# Interface mutations in a minibinder against a Vibrio FtsK gamma domain

The target is an FtsK gamma domain-containing protein from Vibrio.

Target sequence: MSYPMLDSDLEALKQTPELQGRAFGISRIQRFMGFGYNRAAHLVDAAVELGVLTRDQDSDWLVRLTEQN

Starting binder: SEERAEELIEMLEEADPDDVIDILERIAPELGAPPLAERIRRIAREAIRRWREEGEITERQEEDLLQGVERIIARMEAAQ

In silico complex, binder last:
Amino acid sequence: MSYPMLDSDLEALKQTPELQGRAFGISRIQRFMGFGYNRAAHLVDAAVELGVLTRDQDSDWLVRLTEQN
Amino acid sequence: SEERAEELIEMLEEADPDDVIDILERIAPELGAPPLAERIRRIAREAIRRWREEGEITERQEEDLLQGVERIIARMEAAQ
């Protein structure tokens, strides 16, 4: 899924410390990035499609930032 | 079932500002019965307002979380 702000939202997602090193979902995106629900949901969908986020192994309603080697 | 409904409510009652929307997303597919969905909506909204009153979240954070509650519930009602 693509939208005009996607590139900047992806960069903000990667730079938000409260999302690093843990599983999270829309709640933390809304709280720590200041997004409304729809923008947060669209960002998650797009980021998963692009491989920037990966679904959490134990909790498939949550995501994690994809690890880089 | 009524036992499952009680389990879903208990999950929500233990929520905090960092996971309340995530819990709603998880349980939303099970909110097919309108009375349960309405009860879940009320519990979530009351928790969010209480967090604002207690100073755990800002006014903007409260607005964003309340929007999430309404969007998730509306999505489930439209799917019924």

All structures and changes in binding described here are predictions, not measurements.

## 1. D64E and R71V

With binder mutations D64E and R71V, predicted affinity decreases. In the parent, D64 packs against target Q30 and hydrogen-bonds to it through its backbone, while R71 rests on target Y37. The candidate has no reliable pose, so neither the longer acid nor the smaller valine can be singled out.

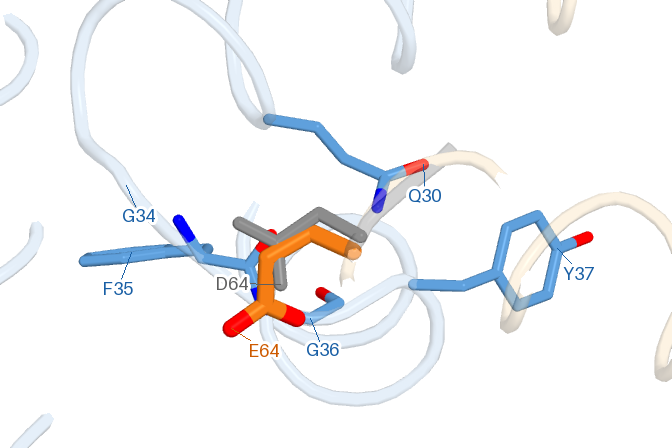
D64E near target Q30, G34 and Y37, with the old side chain gray, the new one orange and target residues blue. Each close-up shows one of several predicted models, with close polar atoms joined by dashes; some don't hold up in repeat predictions, and the text doesn't count them.

## 2. R26Q, R71K and R75V

Combining R26Q, R71K and R75V gives a much poorer predicted binder. The replaced arginines all meet aromatic residues: R26 lies against target W61, R71 against target Y37, and R75 hydrogen-bonds to that tyrosine. Valine cannot make a side-chain hydrogen bond, which may contribute, but the candidate's placement is uncertain.

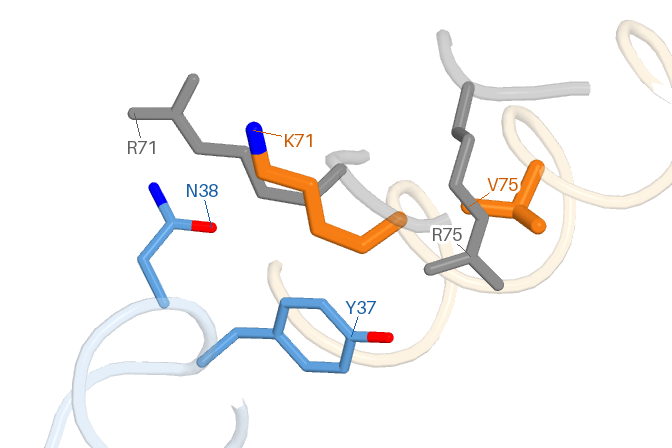
R71K and R75V beside target Y37 and N38.

## 3. V20T and Q67L

The modelled interaction gets far weaker with V20T and Q67L. The parent's V20 backbone hydrogen-bonds to target S27, and Q67 bonds to the backbone of target Y37. Leucine lacks the amide for that bond, and threonine adds polarity to binder helix 2. Either could matter, and no dependable pose distinguishes them.

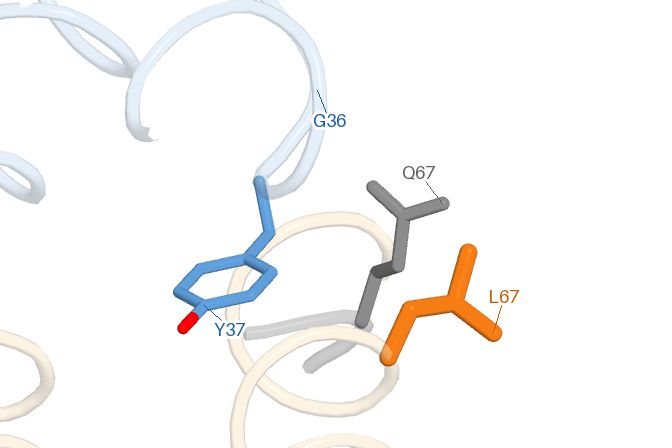
Q67L beside target G36 and Y37.

## 4. I21A, R26I and I57E

The candidate carrying I21A, R26I and I57E is far inferior by the score. In the parent, I21 nestles against target I26, S27 and Y37, R26 meets target W61, and I57 has no persistent contact. Alanine probably gives up much of the nonpolar packing at position 21, although the new complex is too uncertain to confirm this.

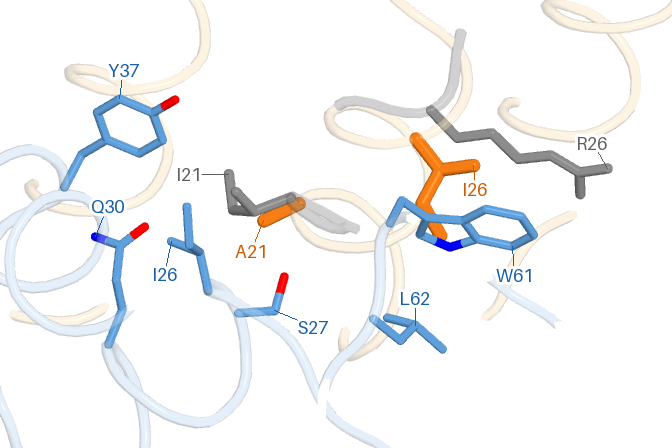
I21A and R26I laid onto the parent's pose, near target I26, S27, Y37 and W61.

## 5. D19F and R71V

Predicted affinity increases greatly with D19F and R71V. Whereas D19 only grazes target S27, F19 reaches from its loop to target W61 and L62, and V71 retains the packing on target Y37. Binder D22 and I23 also gain contact with target W61, and D22 adds a hydrogen bond to target S27.

Covering a hydrophobic patch with a nonpolar side chain is a plausible explanation, though neither mutation is tested alone. This candidate becomes the parent.

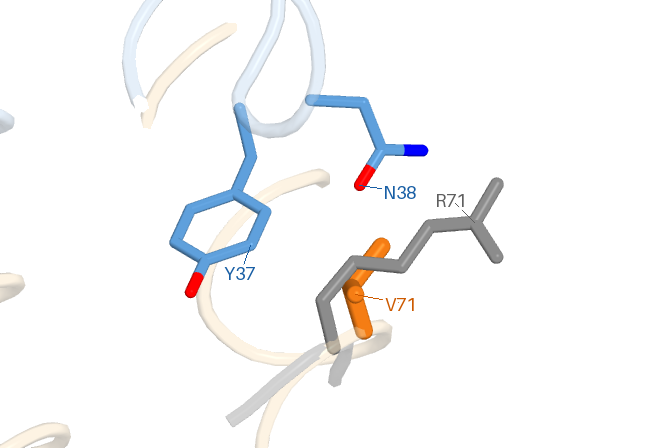
R71V beside target Y37 and N38.

## 6. R60L, D64L and I72T

R60L, D64L and I72T together make the modelled interaction much weaker. I72 packs against target Y37, which the smaller, more polar T72 hardly reaches. L64 keeps the backbone hydrogen bond to target Q30 and adds packing on target Q30 and G34, while position 60 has no steady contact before or after. The loss at the tyrosine may outweigh the added packing.

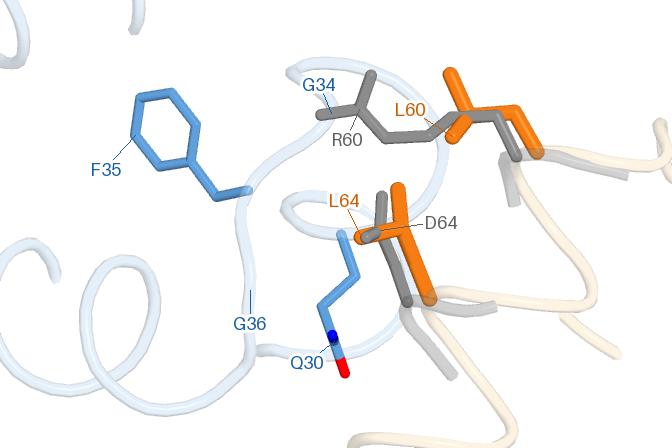
D64L and R60L with target Q30, G34, F35 and G36.

## 7. F19V, R60N and D64L

F19V, R60N and D64L yield a better predicted binder. V19 still covers target W61 and L62, so that contact needs no aromatic ring. L64 again packs against target Q30 and G34, and N60 makes no lasting contact. Elsewhere, binder D18 gains a salt bridge to target R22, while E25 loses its packing on target Y37 and E56 its backbone bond to target R31.

Since D64L also appears in candidate 6, the decline there more likely involves I72T or R60L. All three present mutations are carried into the new parent.

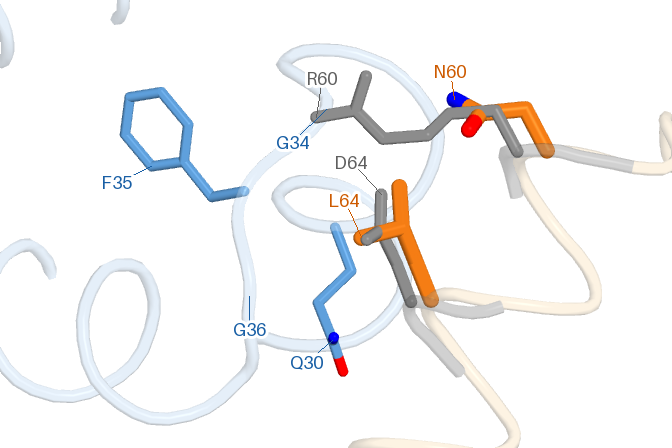
D64L and R60N with target Q30, G34, F35 and G36.

## 8. D22E, E56F and L65F

With D22E, E56F and L65F, the candidate is inferior by the score. E22 preserves hydrogen bonds to the backbone of target I26 and S27, F56 makes a backbone bond to target R31, and F65 trades packing on target R31 for Q30. The D18 salt bridge to target R22 and the V19 contact with target L62 disappear, suggesting that the larger side chains shift the fit.

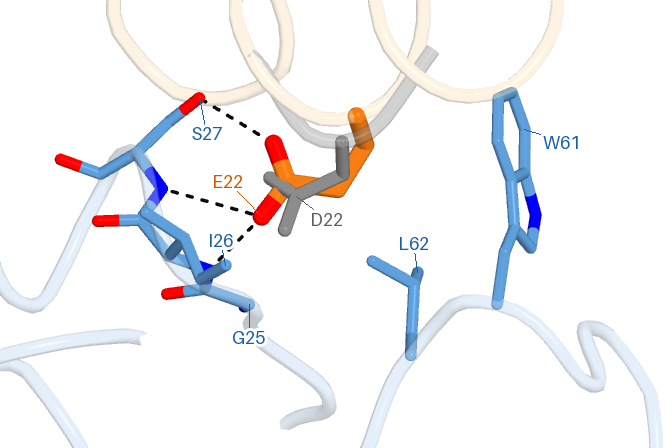
D22E among target G25, I26, S27, W61 and L62.

## 9. V19T and L65Q

Introducing V19T and L65Q decreases predicted affinity. T19 leaves target W61 and L62 and merely brushes target S27. L65 packs against target S27 and R31, whereas Q65 only skims target S27 and Q30. Both replacements are polar and of similar size to the originals, so lost hydrophobic character is a likely cause.

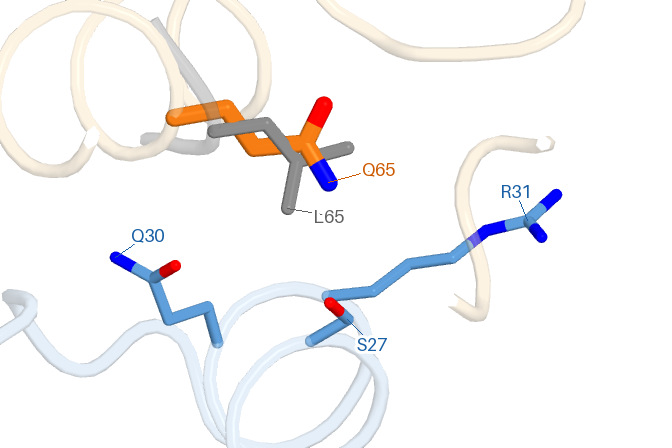
L65Q beside target S27, Q30 and R31.

## 10. D18N and E25M

The D18N and E25M candidate is a poorer predicted binder. Neutral N18 loses the salt bridges that D18 forms with target R22, R28 and R31. M25 replaces a side-chain hydrogen bond to target Y37 with a backbone one and packs against target I26, S27 and Y37. That extra packing apparently cannot offset the lost charge pairing and the contacts shed by neighbouring binder residues P17, V19 and V20.

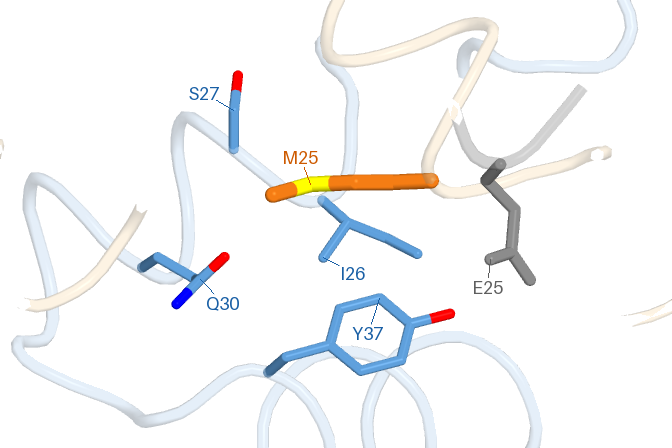
E25M near target I26, S27, Q30 and Y37.

## 11. D18G, R26H and L64E

Predicted affinity decreases sharply with D18G, R26H and L64E. In the parent, D18 pairs with the target's arginine cluster, R26 forms a salt bridge with target D60 and leans on target W61, and L64 covers target Q30 and G34. No trustworthy pose emerges, but the mutations would be expected to disrupt both charge pairings and put an acid at a packing site.

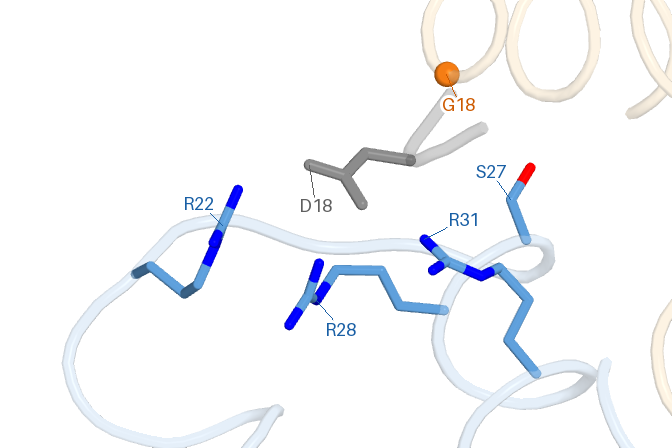
D18G laid onto the parent's pose, near target R22, S27, R28 and R31.

## 12. I21Q, D22L and I23L

I21Q, D22L and I23L leave the candidate far inferior by the score. The parent's D22 hydrogen-bonds to the backbone of target I26 and S27 at the start of a helix, a setting that suits a carboxylate. Leucine cannot fill that role. The packing of I21 on target I26 and Y37, and of I23 on target W61, may also suffer, though the new arrangement is unresolved.

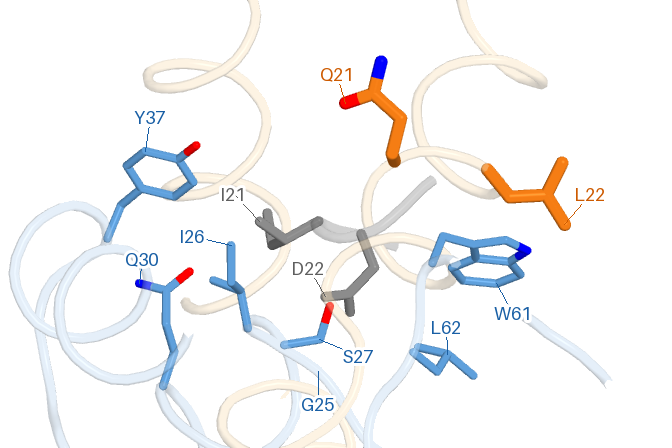
D22L and I21Q superimposed on the parent's pose, near target G25, I26, S27 and Y37.

## 13. R26W and Q61Y

Under R26W and Q61Y, the modelled interaction gets much weaker. W26 packs against target D60 and W61 but cannot keep the salt bridge. Y61 still lies on target R31, yet exchanges glutamine's hydrogen bonds to that residue for one to the backbone of target S27. Binder D18 also loses target R22, while M11 gains contact with target W61. Aromatic bulk seems a poor substitute for the polar pairings.

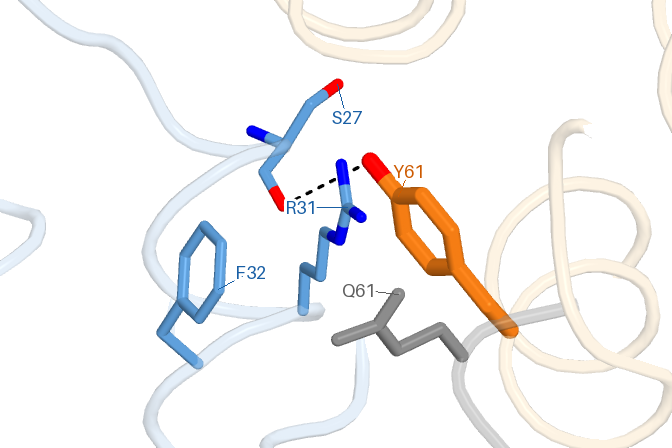
Q61Y beside target S27, R31 and F32.

## 14. P17S and D18L

Pairing P17S with D18L produces a far poorer predicted binder. In the parent, P17 rests against target R31, next to the D18 salt bridges. Leucine removes the charge and serine may loosen the loop, but the candidate cannot be placed reliably enough to separate these effects.

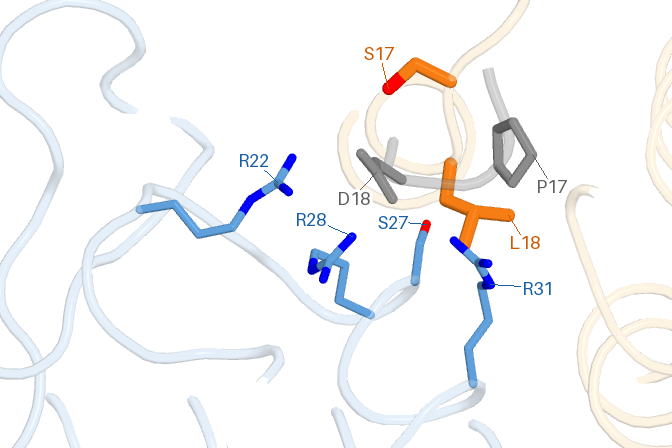
D18L and P17S laid onto the parent's pose, near target R22, R28 and R31.

## 15. I23V and P34A

A large decrease in predicted affinity follows I23V and P34A. The parent's I23 touches target W61, while P34, in binder helix 3, has no regular target contact. Valine could shorten the reach to the tryptophan, and alanine could alter the binder's fold. With the pose uncertain, the contacts do not explain so large a change.

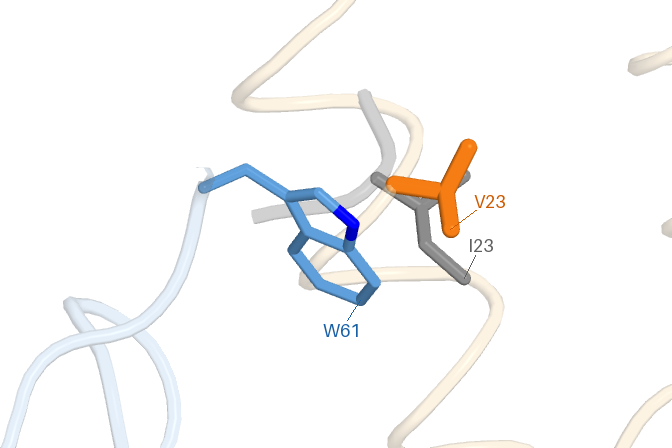
I23V superimposed on the parent's pose, beside target W61.

## 16. D18Y, D22F and I72Y

The combination of D18Y, D22F and I72Y is far inferior by the score. It removes the carboxylates that engage the target's arginines and its backbone at I26 and S27, and enlarges the side chain facing target Y37. Lost polar anchoring and crowding are both plausible, but no convincing complex is obtained.

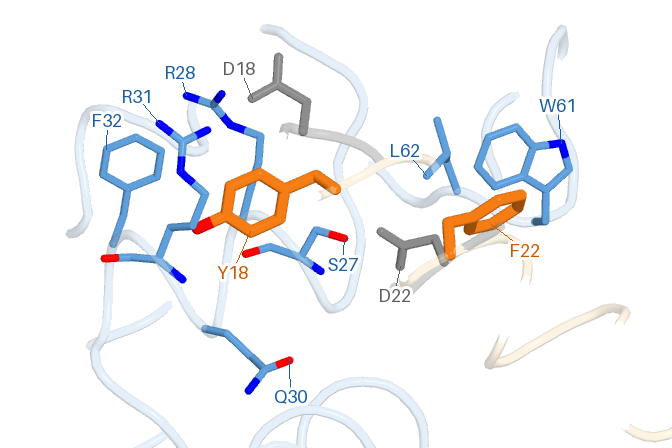
D22F and D18Y laid onto the parent's pose, near target S27, R28, R31 and W61.

## The best design and what the predictions favor

Candidate 7 is the best overall and a far better predicted binder than the start, from which it differs by D19V, R60N, D64L and R71V.

Final binder: SEERAEELIEMLEEADPDVVIDILERIAPELGAPPLAERIRRIAREAIRRWREEGEITENQEELLLQGVEVIIARMEAAQ

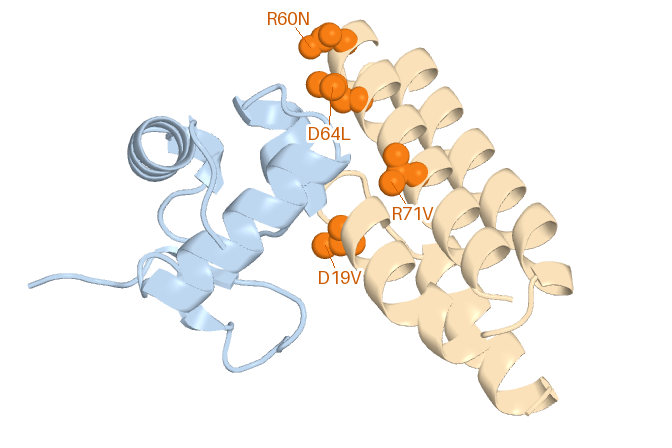
The final complex, with the target pale blue, the binder pale orange and side chains that differ from the start as orange spheres.

Because mutations come in groups, preferences at single positions are inferences. The predictions favor aspartate at binder position 18, facing target R22, R28 and R31, and at position 22, facing the backbone of target I26 and S27. They also favor R26 against target D60 and W61, and Q61 hydrogen-bonded to target R31.

Around these polar anchors, nonpolar side chains fare best: valine or phenylalanine at 19 and isoleucine at 23 on the target's W61 patch, I21, V71 and I72 around target Y37, and L64 and L65 along target S27, Q30, R31 and G34. Binder E25, Q67 and R75 supply hydrogen bonds to target Y37.

The predictions disfavor removing either anchoring aspartate, shrinking the isoleucines, making the packing residues polar, and trading salt bridges or hydrogen bonds for aromatic bulk.